Sequential mutation of an antibody Fv against an HPF/RaiA family protein

The target was an HPF/RaiA family ribosome-associated protein from an unclassified member of the Betaproteobacteria.

Target sequence: MDRETLEGRIQLELAQLQARFPQVSACRSTLDEWQEDGNSRYALRLDIRWPQHQTLVSGDAKDNPLGALRAALEAAERQLQQEPGVKRGKP

Starting antibody Fv, with residues numbered sequentially along each chain: VH: EVQLVESGGGLVQPGGSLRLSCATSGYTPSNYWIHWMRQAPGKGLEWVAGIRLDSGGTSHNQRFMDRFTISVDKSTSTAYMQMNSLRAEDTAVYYCARNLPVGGVVLNRVFGVWGQGTLVTVSS VL: DIQMTQSPSSLSASVGDRVTITCRASQDINGKLNWYQQKPGKAPKLLIYYDDNLQSGVPSRFSGSGSGTDYTLTISSLQPEDFATYYCQQDLSYRATFGQGTKVEIK

The predicted pose of the binder on its target:
């Protein structure tokens, strides 16, 4: 997957997360890539901002940046769903 | 209390080699990174490379990849940087730093704890 | 490479002054911006991470703000121990890069 397509997919998924949690004012992502035992590893960190709050999550995967994205989004949804004042949008 | 101590700096001729060490204490290594930065006299900071303490996974500034390599000895919690083919422009104080954890998230390129540095002087 | 440009390169100020330092990135870094303080002969010290998060143990007179390409470090009331050089550093997925530094001196 080329870099432009990967970035587009990340932005799409972040937009979908914001639609599910309308109080979220920003989602900022950082993708890290490094070499480990001759293989690529990926970590995606999300900095999720909402009024008076910040949620930081990460997900990592071997050889699959979309796997890191899925892991980070699952962590984000889990933490956002546990916040007492968060409204949920229907998918 | 986290501490990092660099060593191995000194005076070397152009074309020579040095091995820098970064000894870590005060924490259990897990998914933390040790990064090397350098600072030439009177100049700013430059990132050189990073290594995960637990796996030996590496991230490199391409500017240095052909001459500088990094490694870790997990049993002693020590990171190393082998510097070869040194040139005058490599003269700098070399710092190691650990990344910052916030909650359960490790912020890879946020340099939270720094050593005091070791001076490398490359002069003919 | 993301280039980081700081302004000013130096400034003189008195104890009690409000000090503002700016940092401009060559591309949008989406808040992935950290600030460090360095005193002569000492290692850098992390002040602020991810734009506006104050590191533990750093006095509340330090604050960060910004978005996109433009970021600001503010010292609301300068203290004697704040005379130092300040660096910004981007933390986007590319190679980490630092600004050239801003030296804050006694007037």
């Amino acid at each position: 997957m080329d870099r432009e397509t990967l970035e587009g997919r990340i932005q799409l998924e972040l937009a979908q997360l914001q639609a599910r949690f309308p109080q979220v004012s920003a989602c900022r992502s950082t993708l890290d890539e490094w070499q480990e035992d001759g293989n690529s590893r990926y970590a995606l960190r999300l900095d999720i901002r909402w009024p008076q709050h910040q949620t930081l999550v990460s997900g990592d995967a071997k050889d699959n940046p979309l796997g890191a994205l899925r892991a980070a989004l699952e962590a984000a949804e889990r933490q956002l769903q546990q916040e007492p004042g968060v409204k949920r949008g229907k998918p | 209390e986290v501490q990092l101590v660099e060593s191995g700096g000194g005076l070397v001729q152009p074309g020579g080699s040095l091995r820098l060490s970064c000894a870590t204490s005060g924490y259990t290594p897990s998914n933390y990174w040790i990064h090397w930065m350098r600072q030439a006299p009177g100049k700013g900071l430059e990132w050189v490379a990073g290594i995960r303490l637990d796996s030996g996974g590496t991230s490199h500034n391409q500017r240095f990849m052909d001459r500088f390599t990094i490694s870790v000895d997990k049993s002693t919690s020590t990171a190393y940087m082998q510097m070869n083919s040194l040139r005058a422009e490599d003269t700098a104080v070399y710092y190691c730093a650990r990344n910052l954890p916030v909650g359960g998230v490790v912020l890879n390129r946020v340099f939270g704890v720094w050593g005091q540095g070791t001076l490398v002087t490359v002069s003919s | 490479d993301i280039q980081m440009t700081q302004s000013p390169s130096s400034l003189s100020a008195s104890v009690g002054d409000r000090v503002t330092i700016t940092c401009r990135a060559s591309q949008d870094i989406n808040g992935k911006l950290n600030w460090y303080q360095q005193k002569p002969g000492k290692a850098p010290k992390l002040l602020i991470y991810y734009d506006d998060n104050l590191q533990s143990g750093v006095p509340s007179r330090f604050s960060g703000s910004g978005s996109g390409t433009d970021y600001t470090l503010t010292i609301s009331s300068l203290q004697p121990e704040d005379f130092a050089t300040y660096y910004c550093q981007q933390d986007l997925s590319y190679r980490a890069t630092f600004g050239q530094g801003t030296k804050v001196e006694i007037k």

All structures and all changes in binding described here are the output of computational models; none was observed in an experiment.

When heavy-chain L107Q and N108E were introduced into the parent sequence together with light-chain D91H, binding to the target was predicted to be greatly weakened. Heavy-chain Leu107 and Asn108, in CDR-H3, had made only slight contact with target Arg45, and Asn108 also with target Asp32. Light-chain Asp91, in CDR-L3, had formed a salt bridge with target Arg45. The mutant gave no reliable pose, so its new contacts could not be described. Loss of the acid facing Arg45 may have contributed, but the three mutations could not be separated. The parent sequence was retained.

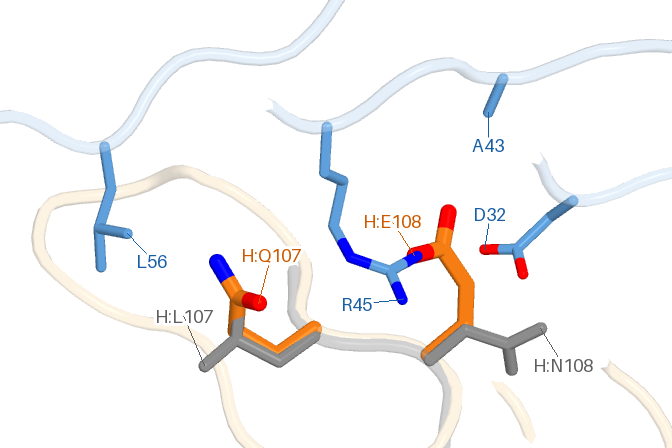
Heavy-chain L107Q and N108E laid onto the earlier design's pose, with old side chains in gray, new ones in orange and target residues Asp32, Ala43, Arg45 and Leu56 in blue. Each close-up shows one of several predicted models, with close polar atoms joined by dashes; the description keeps to bonds found in a majority of the models.

For light-chain D51Y, the predicted binding verdict was neutral. Asp51, in CDR-L2, had formed a salt bridge with target Arg28, whereas Tyr51 packed against target Arg28 and Arg49. Light-chain Asn30 gained a hydrogen bond to Arg28, while light-chain Asp91 lost its salt bridge with target Arg45. Stacking of an aromatic ring on arginine may have offset the lost charge pairing. The mutation was not carried forward.

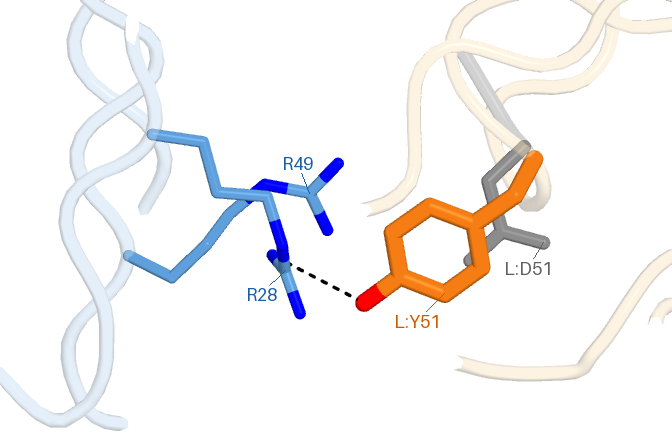
Light-chain D51Y beside target residues Arg28 and Arg49.

Making the light-chain mutation D52E in this binder was predicted to send binding to the target sharply down. Asp52, also in CDR-L2, had formed a salt bridge with target Arg49, and Glu52 still formed it. Light-chain Lys32 even gained a hydrogen bond to the backbone of target Ser29 and packing against target Thr30. The listed contacts therefore did not explain the loss, although the extra length of glutamate may have fitted less well. The parent sequence again stood.

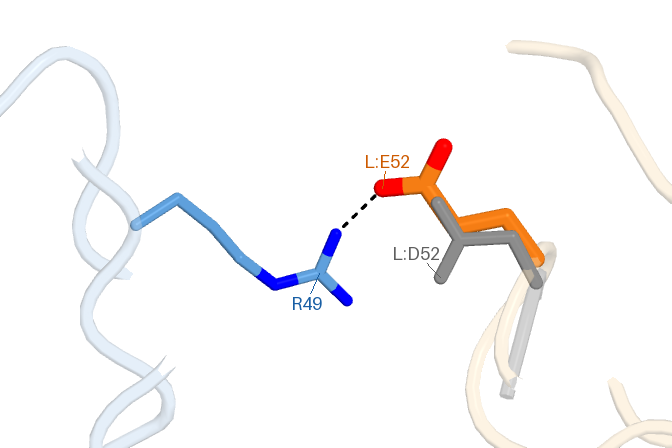
Light-chain D52E beside target residue Arg49.

When light-chain Y94N was introduced into the parent sequence, predicted binding to the target improved. Tyr94, in CDR-L3, had packed against target Arg3 and hydrogen-bonded to it. Asn94 instead formed a hydrogen bond to the backbone of target Glu33. A small, uncharged amide probably suited this site because it could bond to the main chain without bringing a like charge towards the glutamate. Y94N was carried forward into the parent sequence.

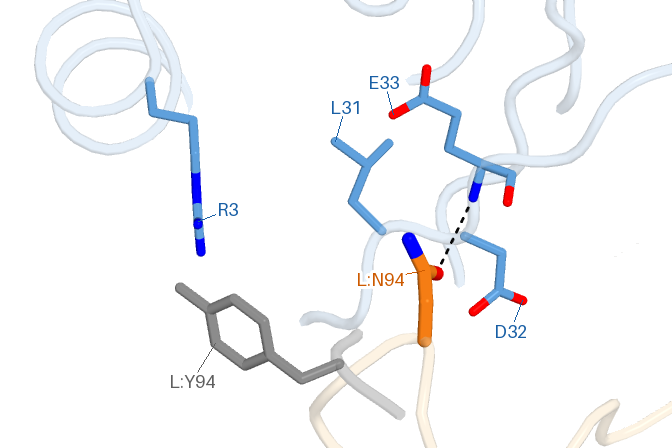
Light-chain Y94N beside target residues Arg3, Leu31, Asp32 and Glu33.

For heavy-chain V105I combined with light-chain D91N, the predicted binding verdict was strongly unfavorable. Val105, in CDR-H3, had packed against target Leu56 and Val57; Ile105 reached further, touching target Arg45 and Ser58 as well. Asn91, however, lost the salt bridge with Arg45 and made only slight contact with target Thr30. The missing negative charge was a plausible cause, but the pair did not isolate it. Neither mutation was kept.

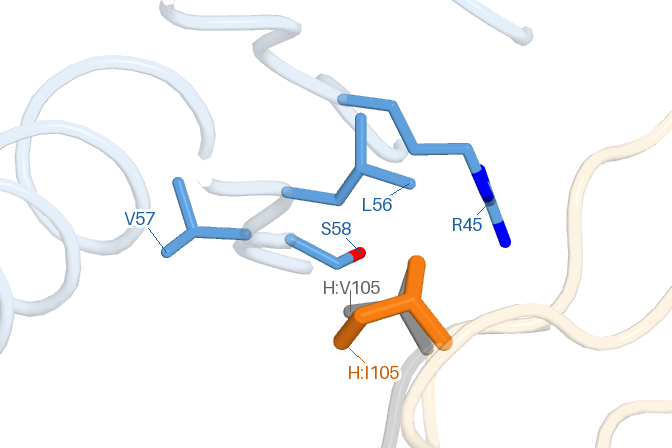
Heavy-chain V105I beside target residues Arg45, Leu56, Val57 and Ser58.

Making heavy-chain R52N and light-chain N53S together was predicted to reduce binding severely. Arg52, in CDR-H2, had packed against target Trp34, whereas Asn52 made no lasting contact. In CDR-L2, Asn53 had only brushed target Arg49 and Gln54, and Ser53 gained a hydrogen bond to Arg49. A salt bridge between light-chain Asp51 and target Arg28 also appeared. Asparagine was probably too short to cover the tryptophan, though the mutations were tested only as a pair. The parent sequence was unchanged.

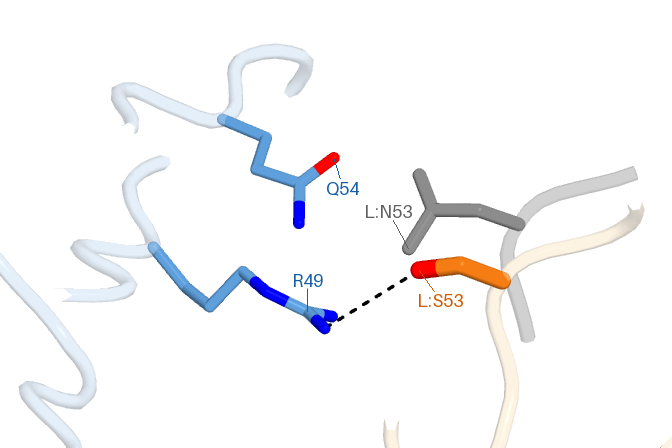
Light-chain N53S beside target residues Arg49 and Gln54.

When heavy-chain R52Q was introduced alone into the parent sequence, predicted binding to the target was weakened. The packing of Arg52 against target Trp34 gave way to slight contact between Gln52 and target Trp34 and Glu36. Glutamine is shorter than arginine and carries no charge, which may have left it a poorer partner for an aromatic ring. The arginine was retained.

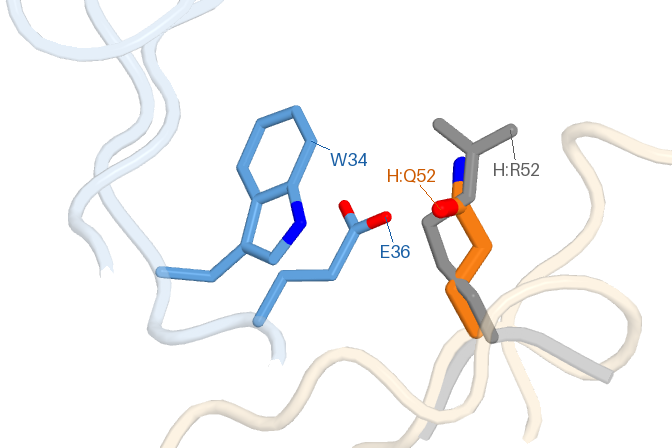
Heavy-chain R52Q beside target residues Trp34 and Glu36.

For light-chain D91G, the predicted binding verdict was unfavorable. Here the CDR-L3 aspartate was replaced on its own. Its salt bridge with target Arg45 disappeared, and Gly91 only grazed target Thr30. With no side chain, glycine could not supply a negative charge to pair with the arginine, which probably accounted for the loss. Asp91 stayed in the parent sequence.

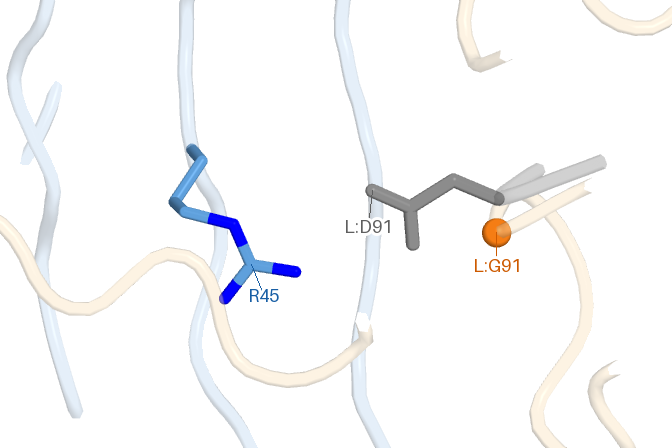
Light-chain D91G beside target residue Arg45.

Making heavy-chain R52H together with light-chain G31N was predicted to lower binding by a large margin. Arg52 had packed against target Trp34, and light-chain Gly31, in CDR-L1, had made slight contact with target Arg28. No reliable pose was obtained for the mutant, so the contacts of His52 and Asn31 remained unknown. The result could not be assigned to either mutation, and both were dropped.

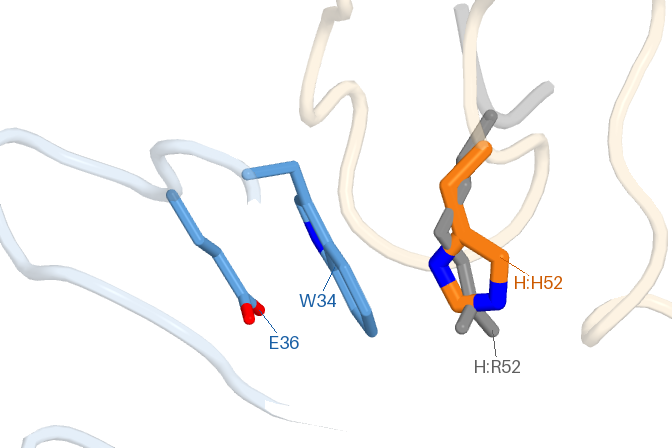
Heavy-chain R52H beside target residues Trp34 and Glu36.

When light-chain G31R was introduced into the parent sequence, binding to the target was predicted to be weakened. Gly31 had only skimmed target Arg28. Arg31 packed against that residue, but its positive charge also lay close to those of target Arg28 and Arg49. Charge repulsion probably outweighed the added contact. Gly31 was kept.

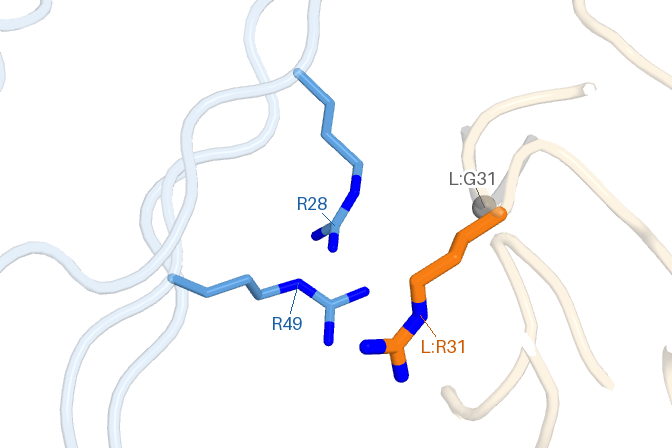
Light-chain G31R beside target residues Arg28 and Arg49.

For heavy-chain V102L and V105L, the predicted binding verdict was unfavorable. Both residues lay in CDR-H3. The packing of Val102 against target Leu56 was reduced to slight contact in Leu102, while Leu105 spread over target Arg45, Leu56, Val57 and Ser58. Heavy-chain Gly104 gained backbone hydrogen bonding with Ser58, and heavy-chain Leu107 packed against target Asp32. In exchange, light-chain Tyr50 lost its packing against target Asp47 and its backbone hydrogen bond to target Arg49. The bulkier leucines may have disturbed a close fit, but their effects were not separated. The valines remained.

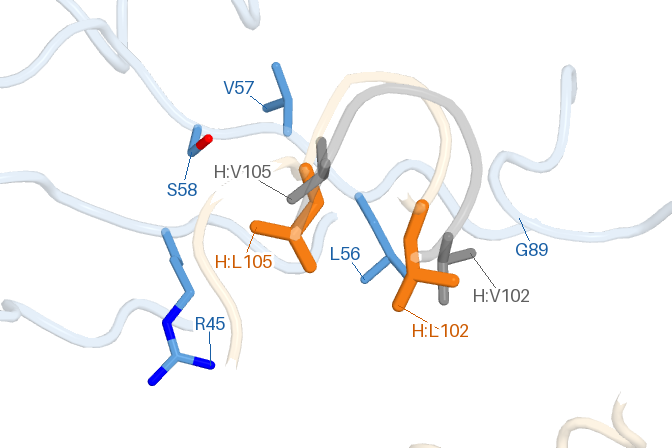
Heavy-chain V102L and V105L beside target residues Arg45, Leu56, Val57, Ser58 and Gly89.

Making light-chain Q55E and L92Y together was predicted to raise binding to the target. Residue 55, in CDR-L2, made no lasting contact as either glutamine or glutamate. Residue 92, in CDR-L3, made slight contact with target Ser29 and Thr30 both before and after. Light-chain Asp91 now lay near the like charge of target Asp32, which would not be expected to help. The contacts thus left the gain unexplained, and neither mutation could be credited alone. Both entered the parent sequence.

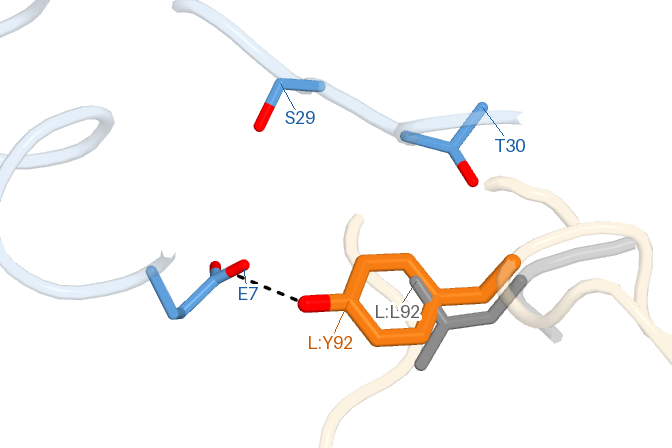
Light-chain L92Y beside target residues Glu7, Ser29 and Thr30.

When heavy-chain N99T and P101D were introduced into the parent sequence with light-chain K32F, predicted binding to the target improved. The two CDR-H3 positions made no lasting target contact before or after. In CDR-L1, Lys32 had packed against target Arg28 and Ser29 with its charge close to target Arg45; Phe32 packed against Arg28, Ser29 and Thr30. Heavy-chain Arg52 gained a salt bridge with target Asp60, and heavy-chain Asn108 a hydrogen bond to target Asp32. Heavy-chain Val105 lost its packing against target Leu56, and the close approach of light-chain Asp91 to Asp32 was relieved. Exchanging a positive charge for an aromatic ring beside arginines was a plausible benefit, but the mutations were not isolated. All three were carried forward.

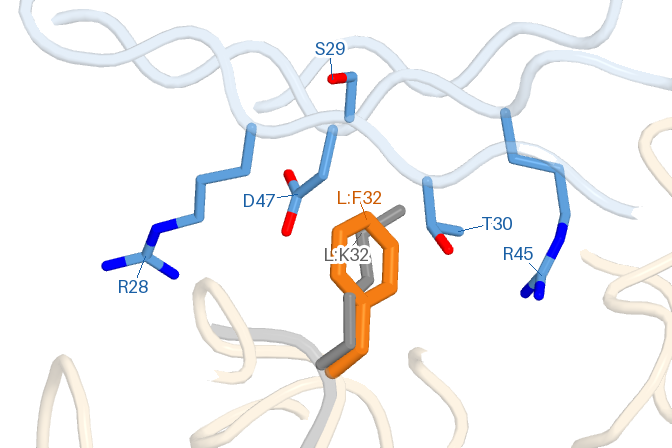
Light-chain K32F beside target residues Arg28, Ser29, Thr30, Arg45 and Asp47.

For heavy-chain S59G and L107P combined with light-chain Y92W, the predicted binding verdict was strongly unfavorable. Ser59, in CDR-H2, had lightly touched target Glu33 and Trp34, and Leu107 target Arg45. Tyr92 had packed against target Thr30 and hydrogen-bonded to it through its backbone. No reliable pose emerged for the mutant. Glycine loosens a backbone and proline restricts it, so the loops may have been disturbed, but no single mutation could be blamed. The parent sequence was retained.

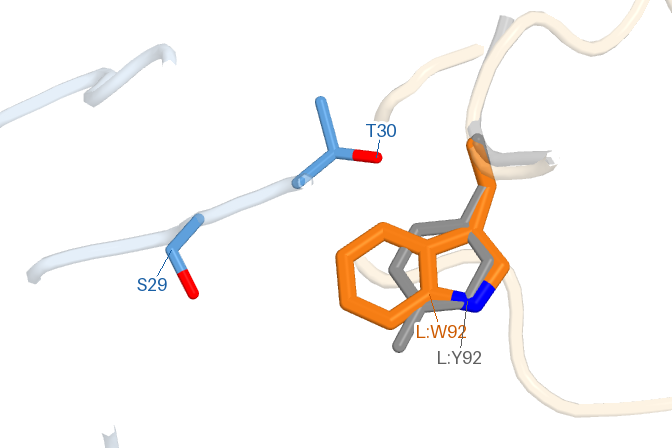
Light-chain Y92W laid onto the earlier design's pose, beside target residues Ser29 and Thr30.

Making heavy-chain G57A and light-chain F32T together was predicted to cut binding heavily. In CDR-H2, Gly57 had made slight contact with target Trp34, Gln35 and Glu36, and Ala57 packed against Trp34 and Glu36. Thr32 kept only the packing against target Thr30. Heavy-chain Arg52 lost both its packing against Trp34 and its salt bridge with target Asp60, and heavy-chain Ser55 lost its hydrogen bond to Glu36. Heavy-chain Val105 regained target Leu56, while light-chain Asp91 again approached target Asp32. Threonine was probably too small to replace the phenylalanine surface, though the alanine may also have contributed. Neither mutation was kept.

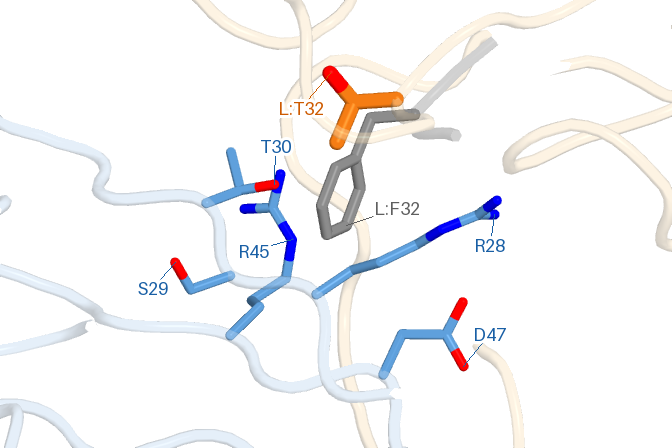
Light-chain F32T beside target residues Arg28, Ser29, Thr30, Arg45 and Asp47.

When light-chain Y50K was introduced into the parent sequence, binding to the target was predicted to be weakened. Tyr50, in CDR-L2, had hydrogen-bonded to target Arg45, packed against target Asp47 and Leu56, and formed a backbone hydrogen bond to target Arg49. Lys50 kept only the backbone bond and placed its charge near Arg45. Light-chain Asn94 gained packing against target Asp32, but heavy-chain Arg52 lost its packing against target Trp34, and light-chain Asn30 its hydrogen bond to the backbone of target Ser29. Repulsion between lysine and arginine was the likeliest reason. Tyr50 was retained.

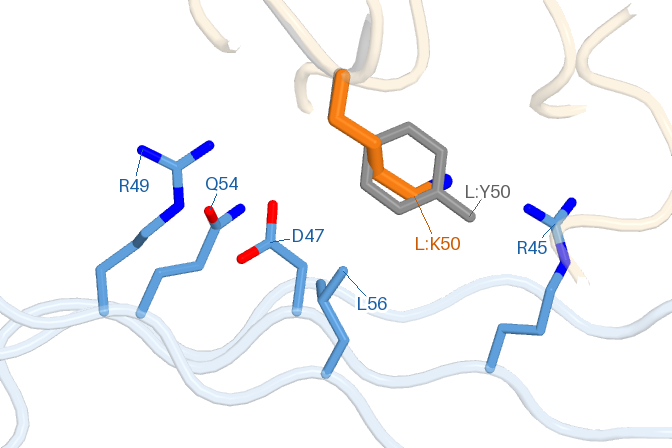
Light-chain Y50K beside target residues Arg45, Asp47, Arg49, Gln54 and Leu56.

The best design overall was therefore the mutant that had introduced heavy-chain N99T and P101D with light-chain K32F, on top of light-chain Y94N, Q55E and L92Y. Its binding was predicted to be far better than that of the starting design.

Final heavy- and light-chain sequences: VH: EVQLVESGGGLVQPGGSLRLSCATSGYTPSNYWIHWMRQAPGKGLEWVAGIRLDSGGTSHNQRFMDRFTISVDKSTSTAYMQMNSLRAEDTAVYYCARTLDVGGVVLNRVFGVWGQGTLVTVSS VL: DIQMTQSPSSLSASVGDRVTITCRASQDINGFLNWYQQKPGKAPKLLIYYDDNLESGVPSRFSGSGSGTDYTLTISSLQPEDFATYYCQQDYSNRATFGQGTKVEIK

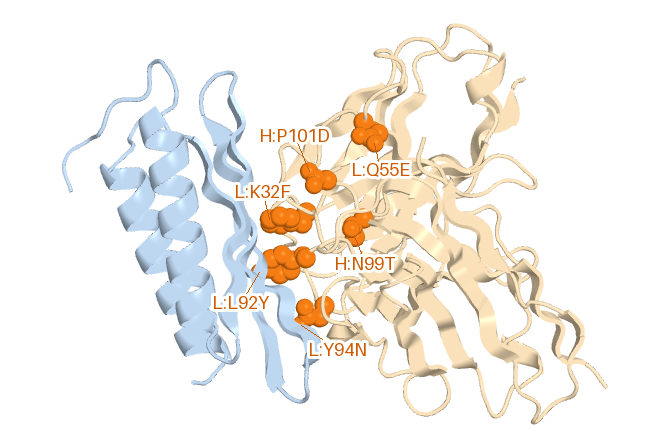
The whole final complex, with the target in pale blue, the binder in pale orange and the side chains that differ from the start shown as orange spheres.

Taken together, the predictions favored a binder whose light chain offered acids and aromatic rings to the target's arginines. Light-chain Asp91 was best left as an acid opposite target Arg45: glycine alone weakened predicted binding, and histidine and asparagine did no better within combinations. Light-chain Asp52 appeared sensitive to length, since glutamate failed despite keeping its salt bridge with Arg49, whereas position 51 tolerated tyrosine. Light-chain Tyr50 was favored over lysine, and Phe32 appeared preferable to lysine or threonine, although both comparisons at position 32 involved other mutations. Asparagine suited light-chain position 94, where it met the backbone of target Glu33. On the heavy chain, Arg52 was favored against target Trp34; glutamine alone was worse, and asparagine and histidine fared badly in pairs. Valine at positions 102 and 105 suited the apolar patch at target Leu56 and Val57, with the caution that larger replacements were never tested singly. The clearest thing to avoid was new positive charge near target Arg28, Arg45 and Arg49, as arginine at light-chain position 31 and lysine at position 50 both showed in the predictions. Added contact alone was no reliable guide, because several mutants gained contacts and were still predicted to bind less well.